Engineer: The target is a bacterial YCII-related domain-containing protein: MNEYALIMRHEDGTKIASPEQMQIWMKQTMDWIGSIAAQNKFVSGTGLPFDDALVVHSNNMVTNGPFGEIKETIGGFVIVKAESAHEAAEFAKGCPVLQGEGNTMEVRRIAKNDGTHQKFKRPL

The starting binder is an antibody Fv: VH: EVQLVQSGAEVKKPGSSVKVSCKASGGTFSRHVYSWVRQAPGQGLEWMGGYLPISDTANYAQKFQGRVTITADESTSTAYMELSSLRSEDTAVYYCARNDPLPKFKGGPDEDDSEYWGQGTLVTVSS VL: DIQMTQSPSSLSASVGDRVTITCRASQSISSDLNWYQQKPGKAPKLLIYDASSLESGVPSRFSGSGSGTDFTLTISSLQPEDFATYYCQQTYDLPDTFGQGTKLEIK

Computed backbone of the complex, before any changes:
Amino acid sequence: MNEYALIMRHEDGTKIASPEQMQIWMKQTMDWIGSIAAQNKFVSGTGLPFDDALVVHSNNMVTNGPFGEIKETIGGFVIVKAESAHEAAEFAKGCPVLQGEGNTMEVRRIAKNDGTHQKFKRPL
Amino acid sequence: EVQLVQSGAEVKKPGSSVKVSCKASGGTFSRHVYSWVRQAPGQGLEWMGGYLPISDTANYAQKFQGRVTITADESTSTAYMELSSLRSEDTAVYYCARNDPLPKFKGGPDEDDSEYWGQGTLVTVSS
Amino acid sequence: DIQMTQSPSSLSASVGDRVTITCRASQSISSDLNWYQQKPGKAPKLLIYDASSLESGVPSRFSGSGSGTDFTLTISSLQPEDFATYYCQQTYDLPDTFGQGTKLEIK
Repeated sequence: MNEYALIMRHEDGTKIASPEQMQIWMKQTMDWIGSIAAQNKFVSGTGLPFDDALVVHSNNMVTNGPFGEIKETIGGFVIVKAESAHEAAEFAKGCPVLQGEGNTMEVRRIAKNDGTHQKFKRPL
Repeated sequence: EVQLVQSGAEVKKPGSSVKVSCKASGGTFSRHVYSWVRQAPGQGLEWMGGYLPISDTANYAQKFQGRVTITADESTSTAYMELSSLRSEDTAVYYCARNDPLPKFKGGPDEDDSEYWGQGTLVTVSS
Repeated sequence: DIQMTQSPSSLSASVGDRVTITCRASQSISSDLNWYQQKPGKAPKLLIYDASSLESGVPSRFSGSGSGTDFTLTISSLQPEDFATYYCQQTYDLPDTFGQGTKLEIK
């Protein structure tokens, strides 16, 4: 059993939809997450609003964010348990974000402390 | 207050089926998991399965796979558990329970994410 | 299936005592553990979820601790209404297995 990040990439919904449509999409997303949680496969997740965002560069310059092109910007993520990336991708197919043309769900395995990757250790 | 009311006690013969109902009042029916847990006389609790109406997702313990079906009727806010091919060892009190699969997520004011249980339904299997 | 083993199977204690019940999982379940109280003839009642979070309406004398494989339910000052059987339940991986129960008798 591994953990996978399901990364939502889309444009800023507040620029293309009414508040009512945004509420509909949020409700659909919560229902999707609930279906994963009902299988004990949900770990965590959050939205990443597009406002109040910055990019820090290697030269220590700070520019307005978020980083990325339209529909390639990270708008949120969900962490799930799965036996493989393909199983995690099956969960990702149910995400309402994929109703938007050009939007994507990126599936990435989360590192574990197995000697090949390092998960950050917390003192508390 | 949310309340779960189950159908009454039943006496069944071996080889038959039983269908127990669980009517929910209050809350949003389709967004909660309806779980079934049984308890044989003098024994502990045994999880049988759960169902989430909004996604039509059912999960069953392997021990009951093929004999148990958990369904719901949203129009009456009622969950059902059907157990087939009954045996004497299926004699138990059958409980339904309701929980929010995402209890950590904030809803609007006065949303209740607590867990609720029905009163239990005794099913006796004897010849 | 993840096996849950409770200890002790039963105990007797006096009003005012501090009571400790333990639960061990057959594999790591993170903090995905619930504690239930059940009185004779009644449905179980959730006390603690996520190993340490107190359910609404449950008295603060109840507390839970642990993660991984070893978990503890503590009643800091036993009351007469605490006479019951207590169950742990893991919610890490389906099926959501219960411990065998701990019967608490008040002297």

Where do they meet?

Analyst: Every structure and effect here comes from a computer model of the interface, not from measurement. Numbering runs sequentially along each chain. VH lies against a target helix that includes Lys27, Met30, Asp31 and the small residues Gly34, Ala37 and Ala38, and it reaches Phe42 in the following loop. VL meets target Gln39, Asn40 and Lys81.

Engineer: Tell me plainly whether VH R31E with VL D96Y helps or harms binding.

Analyst: It harms predicted binding badly. In the starting design, VH Arg31 in CDR-H1 forms a salt bridge with target Asp31, and VL Asp96 in CDR-L3 hydrogen-bonds to target Asn40. Glutamate may repel that aspartate and tyrosine may crowd the asparagine, but the mutant cannot be placed reliably on the target.

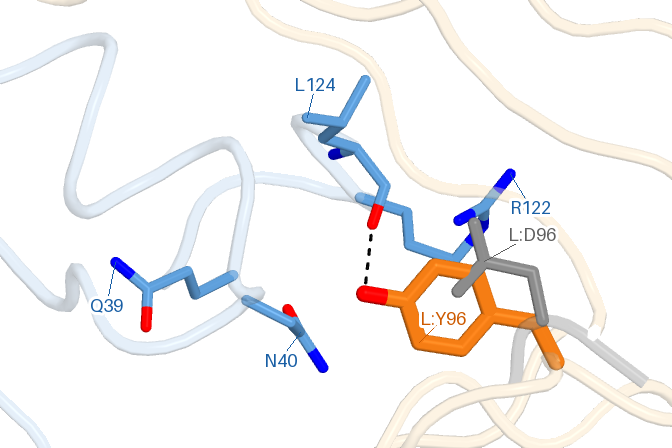
VL D96Y is shown with target Gln39, Asn40, Arg122 and Leu124, with the old side chain gray, the new one orange and target residues blue. The close-ups each come from a single predicted structure, whose polar contacts are dashed; the text follows the consensus of the predictions, so the two can differ.

Engineer: Do VH N59M, F105W and G108Y together help or hurt?

Analyst: They help, by prediction, and this mutant becomes the running best. In CDR-H2, Met59 rests against target Ala38 and Gln39, which asparagine only grazes. In CDR-H3, Trp105 adds target Ile33 and Gly45 to phenylalanine's contacts with Met30 and Phe42, while VH Tyr108 reaches target Lys27 and Met30, where glycine has no lasting contact. Burying more surface probably helps, though no single mutation can take the credit.

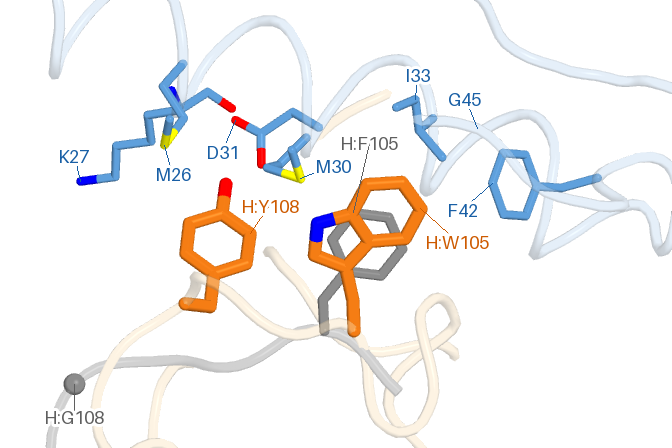
VH F105W and G108Y are shown with target Lys27, Met30, Ile33, Phe42 and Gly45.

Engineer: Does the mutant with VH W105F and VL D93Q bind less or more avidly than the running best?

Analyst: About equally avidly in the model, so neither mutation is kept. VH Phe105 gives up target Ile33 and Gly45, and VL Gln93 trades a salt bridge to target Lys41 for a faint touch on Asn40. Neither feature seems essential here, unless the mutations offset each other.

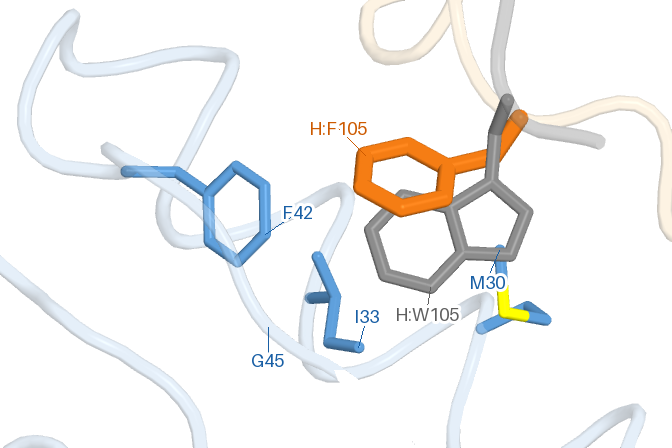
VH W105F is shown with target Met30, Ile33, Phe42 and Gly45.

Engineer: Does VH Y108H with VL Y92H bind more tightly than the running best?

Analyst: No; predicted binding is far weaker. VH Tyr108 covers target Lys27 and Met30, while VL Tyr92 lies against target Lys81 and makes a backbone hydrogen bond to it. The smaller, more polar histidines may cover these long side chains poorly, though the mutant's placement is uncertain.

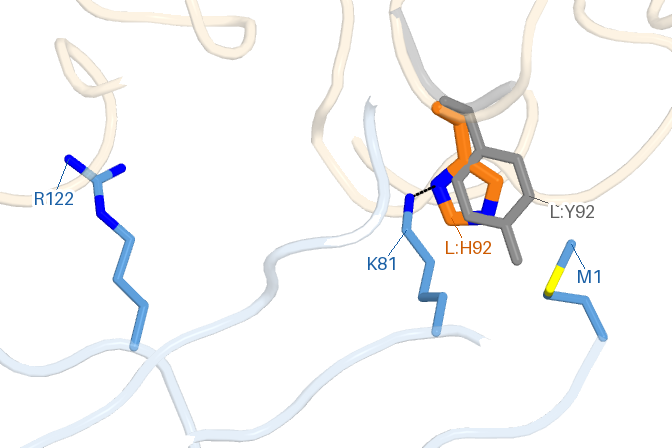
VL Y92H is shown with target Met1, Lys81 and Arg122.

Engineer: True or false: VH S55D with L102P changes binding very little.

Analyst: False; computed binding deteriorates sharply, leaving no trustworthy arrangement. VH Ser55 only brushes target Ser35, but VH Leu102 sits on target Met30, Ile33 and Gly34. Proline would shorten that hydrophobic reach and could bend CDR-H3, although the added charge may also matter.

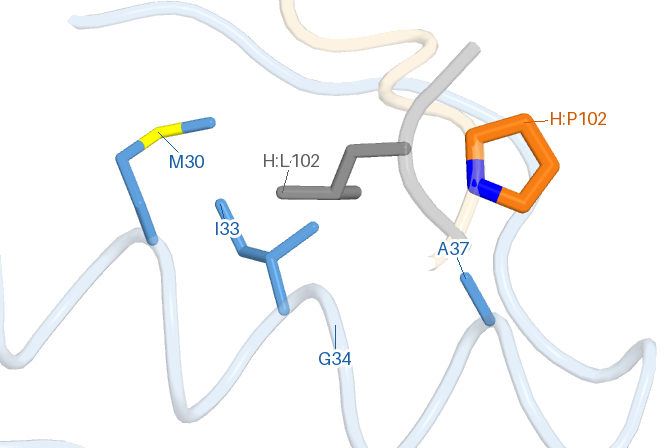
VH L102P is shown with target Met30, Ile33, Gly34 and Ala37.

Engineer: True or false: VH S55E with Y108F would favor binding.

Analyst: False; it is predicted to disfavor binding strongly, with no dependable structure. Phenylalanine removes only a hydroxyl from the ring facing target Lys27 and Met30. Both mutants with an acid at VH 55 fare badly, so negative charge near target Ser35 may be unwelcome, but neither isolates it.

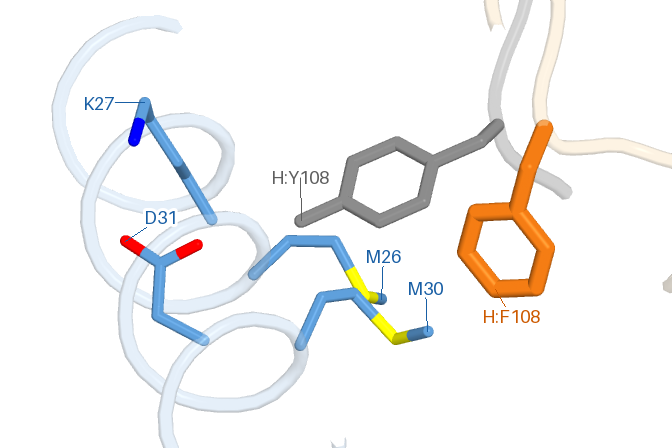
VH Y108F is shown with target Met26, Lys27, Met30 and Asp31.

Engineer: Tell me whether VH L102F and Y108R with VL S30Y help or harm.

Analyst: They do severe harm in the prediction, and the new contacts are unclear. Phenylalanine may be too bulky where VH Leu102 meets target Gly34, and arginine would bring positive charge toward target Lys27. VL Ser30 in CDR-L1 has no consistent target contact to lose.

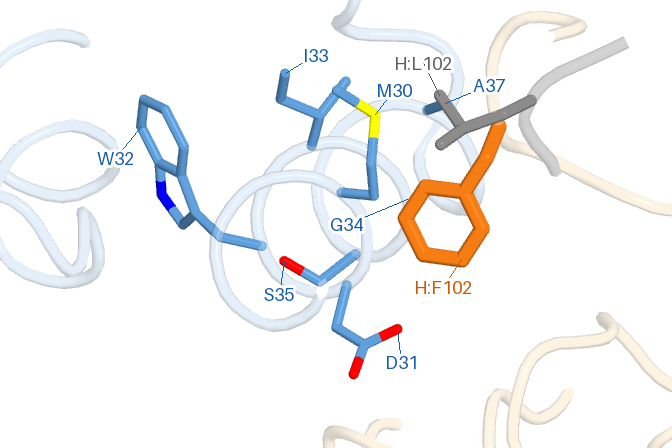
VH L102F is shown with target Met30, Ile33, Gly34 and Ala37, with the mutant overlaid on the earlier design's pose.

Engineer: Does VH R31A with VL T91I help or hurt?

Analyst: It hurts modelled binding greatly, and no clear binding mode emerges. Alanine cannot keep the salt bridge to target Asp31. VL Thr91 makes a backbone hydrogen bond to target Asn40, which isoleucine could in principle retain, though its bulk might disturb CDR-L3.

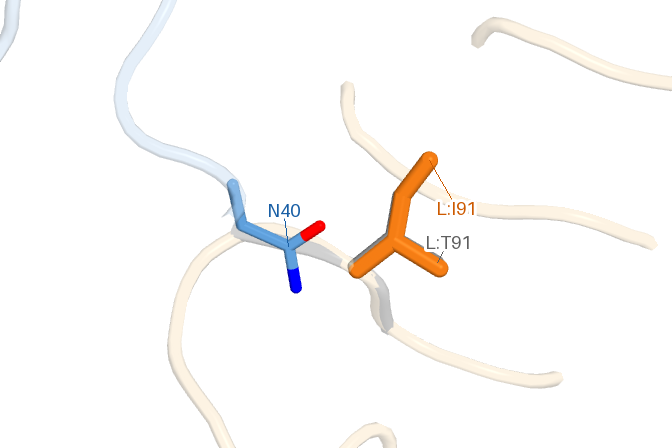
VL T91I is shown with target Asn40.

Engineer: Does VH P103K with VL T91V bind less or more avidly?

Analyst: Far more avidly, as predicted, and both mutations join the running best. The contacts at those positions do not explain it: VH 103 has no stable target contact either way, and VL Val91 keeps the backbone bond to target Asn40. Elsewhere, VH Trp105 leaves target Met30 and gains a hydrogen bond to the backbone of target Val43. Removing proline may let CDR-H3 settle differently.

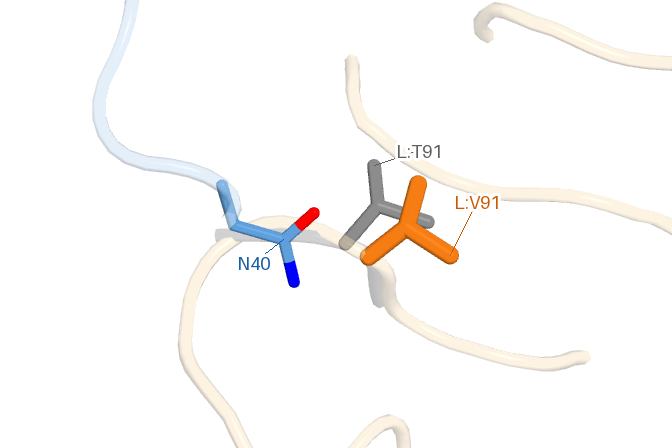
VL T91V is shown with target Asn40.

Engineer: Do VH R31W and M59T with VL Y92N give tighter binding?

Analyst: No; binding is expected to be much weaker, and the complex is poorly defined. Tryptophan cannot form arginine's salt bridge with target Asp31. Threonine offers less surface than methionine to target Ala38 and Gln39, and asparagine has no ring to lay against target Lys81. Any of these could contribute.

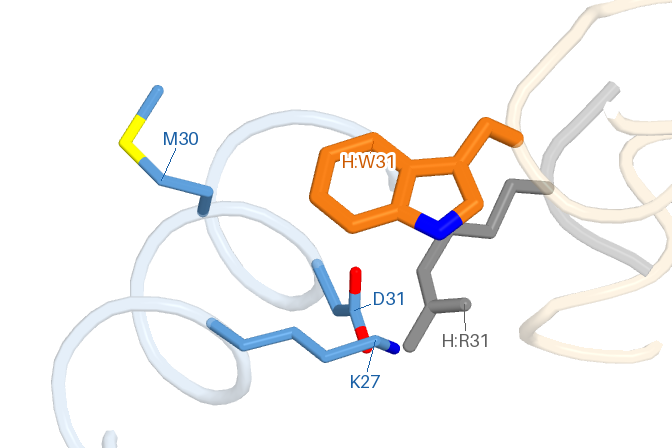
VH R31W is shown with target Lys27, Met30 and Asp31.

Engineer: True or false: VL L94Q with D96N changes binding very little.

Analyst: False; predicted binding improves, making this the running best. VL Gln94 keeps leucine's contact with target Gln39 and adds hydrogen bonds to target Asn40 and the Ala38 backbone. VL Asn96 bonds to target Asn40 as aspartate does. Amides plausibly suit this helix end, where backbone carbonyls are often free to accept hydrogen bonds.

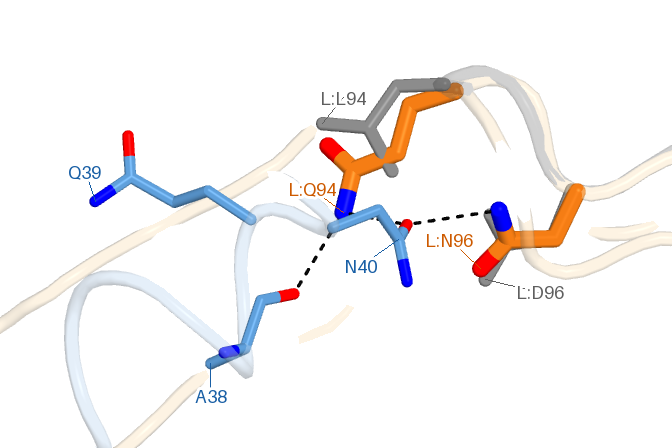
VL L94Q and D96N are shown with target Ala38, Gln39 and Asn40.

Engineer: True or false: VH P101K with VL Y92F and D93Q would favor binding.

Analyst: False; the model strongly disfavors it. VH Pro101 fits against target Gly34, Ala37 and Ala38, whereas lysine retains only Ala37. VL Phe92 preserves the contacts with target Lys81, but VL Gln93 loses the bridge to target Lys41. The binder shifts: VH Arg31 leaves target Lys27, and VH Trp105 exchanges its bond to target Val43 for contact with Ile33. Since D93Q appears tolerated earlier, lysine is the likelier cause.

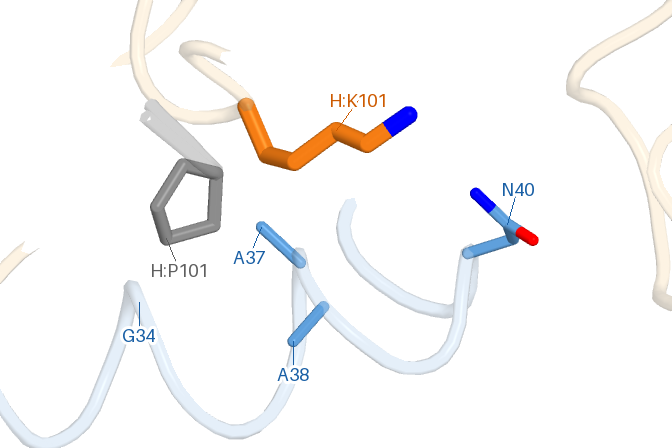
VH P101K is shown with target Gly34, Ala37, Ala38 and Asn40.

Engineer: Tell me plainly whether VH I54K with W105G helps or harms.

Analyst: It harms computed binding. VH Lys54 still touches target Asp31, as isoleucine does. Glycine, however, loses all of tryptophan's packing against target Ala37, Phe42 and Val43, along with the hydrogen bond, which probably accounts for the decline.

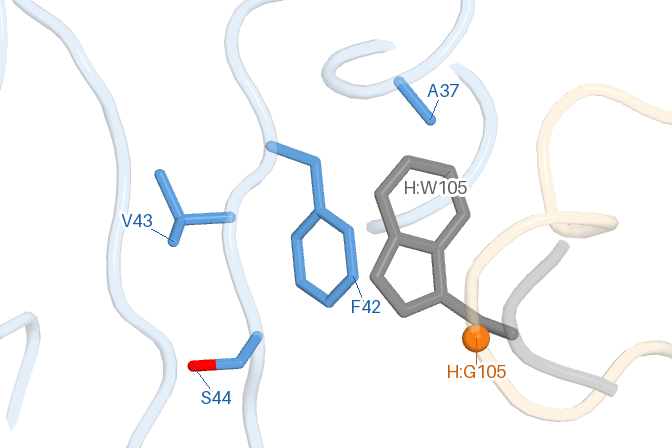
VH W105G is shown with target Ala37, Phe42, Val43 and Ser44.

Engineer: Does VH I54V with T57I help or hurt?

Analyst: Neither, by prediction, so the running best stands. In CDR-H2, Val54 keeps the contact with target Asp31, and VH Ile57 keeps the one with target Gln39. Both exchange one beta-branched side chain for another, which may be why little changes.

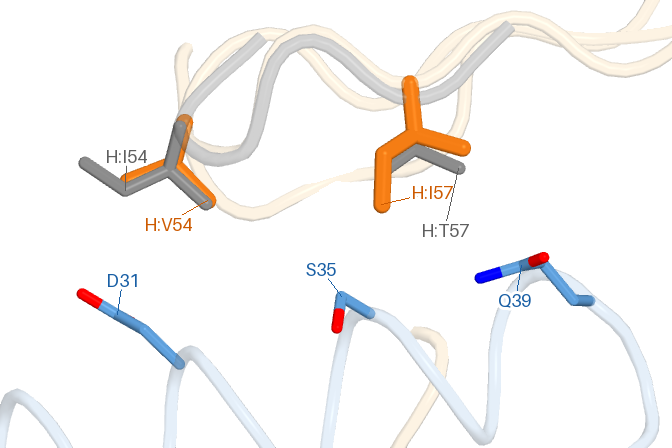
VH T57I and I54V are shown with target Asp31, Ser35 and Gln39.

Engineer: Does VH R31F with P101N bind less or more avidly?

Analyst: Much less avidly in the model, which finds no convincing placement. Phenylalanine cannot pair with the charge of target Asp31, and asparagine puts a polar, more flexible residue where proline meets target Gly34, Ala37 and Ala38. Either could be responsible.

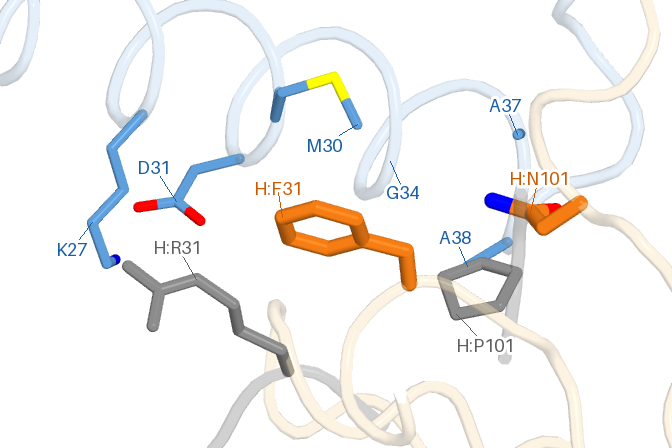
VH P101N and R31F are shown with target Lys27, Asp31, Gly34, Ala37 and Ala38.

Engineer: Does VH P101A with VL Y92A and N96D bind more tightly?

Analyst: No; predicted binding is far weaker, and the geometry is unresolved. The alanines would remove surface that meets the target's helix and Lys81. Aspartate at VL 96 bonds to target Asn40 in earlier designs, so the two truncations are more suspect.

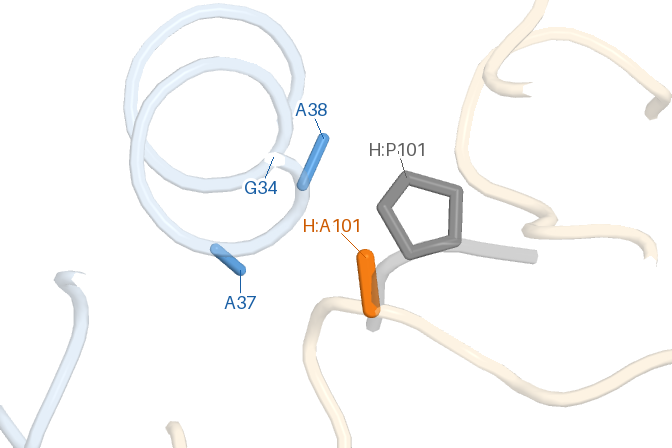
VH P101A is shown with target Gly34, Ala37 and Ala38.

Engineer: True or false: VH V33D with VL D93E changes binding very little.

Analyst: False; modelled binding deteriorates greatly. VH Asp33 still touches target Ala38, but burying a charge against a methyl group is probably costly compared with valine. VL Glu93 loses the bridge to target Lys41 despite keeping its charge, and only skims Asn40. The binder also shifts, separating VH Arg31 from target Lys27 and breaking its bridge to target Asp31.

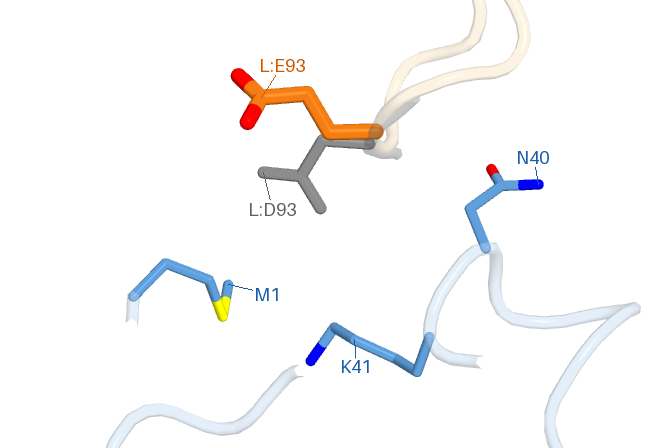
VL D93E is shown with target Met1, Asn40 and Lys41.

Engineer: Which design is best overall?

Analyst: The one carrying VH N59M, P103K, F105W and G108Y with VL T91V, L94Q and D96N. It has a confidently modelled interface and is predicted to bind far better than the start. Its sequence is: VH: EVQLVQSGAEVKKPGSSVKVSCKASGGTFSRHVYSWVRQAPGQGLEWMGGYLPISDTAMYAQKFQGRVTITADESTSTAYMELSSLRSEDTAVYYCARNDPLKKWKGYPDEDDSEYWGQGTLVTVSS VL: DIQMTQSPSSLSASVGDRVTITCRASQSISSDLNWYQQKPGKAPKLLIYDASSLESGVPSRFSGSGSGTDFTLTISSLQPEDFATYYCQQVYDQPNTFGQGTKLEIK

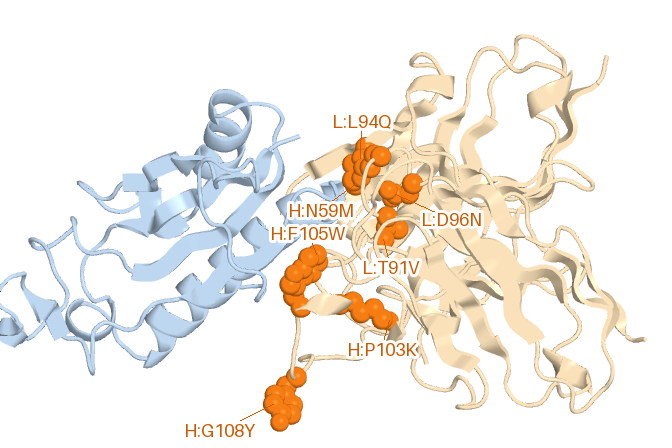
The whole final complex is shown with the target pale blue, the binder pale orange and side chains that differ from the start as orange spheres.

Engineer: What does this target want from a binder?

Analyst: The predictions favor nonpolar side chains fitted closely to the target helix: VH Val33, Leu52 and Met59 around target Ala38, and VH Pro101 and Leu102 around target Gly34. They also favor an aromatic residue at VH 105 beside target Phe42, where tryptophan can bond to the Val43 backbone.

Around that core, they favor matched polar partners: VH Arg31 for target Asp31, and VL Gln94 and Asn96 for target Asn40. VL Tyr92 covers target Lys81, and VL Asp93 pairs with target Lys41, though that bridge seems less critical. VH Lys103 and VL Val91 are strongly favored as a pair, for uncertain reasons. VH Tyr108 has no steady contact in the final interface, so its role remains open, while VH 54 and 57 tolerate similarly shaped replacements.

The predictions argue against replacing VH Arg31, Pro101, Leu102 or Tyr108 or VL Tyr92, stripping the side chain from VH 105, and placing acids at VH 33 or 55. Each warning comes from combined mutations, so the blame on any one position is an inference.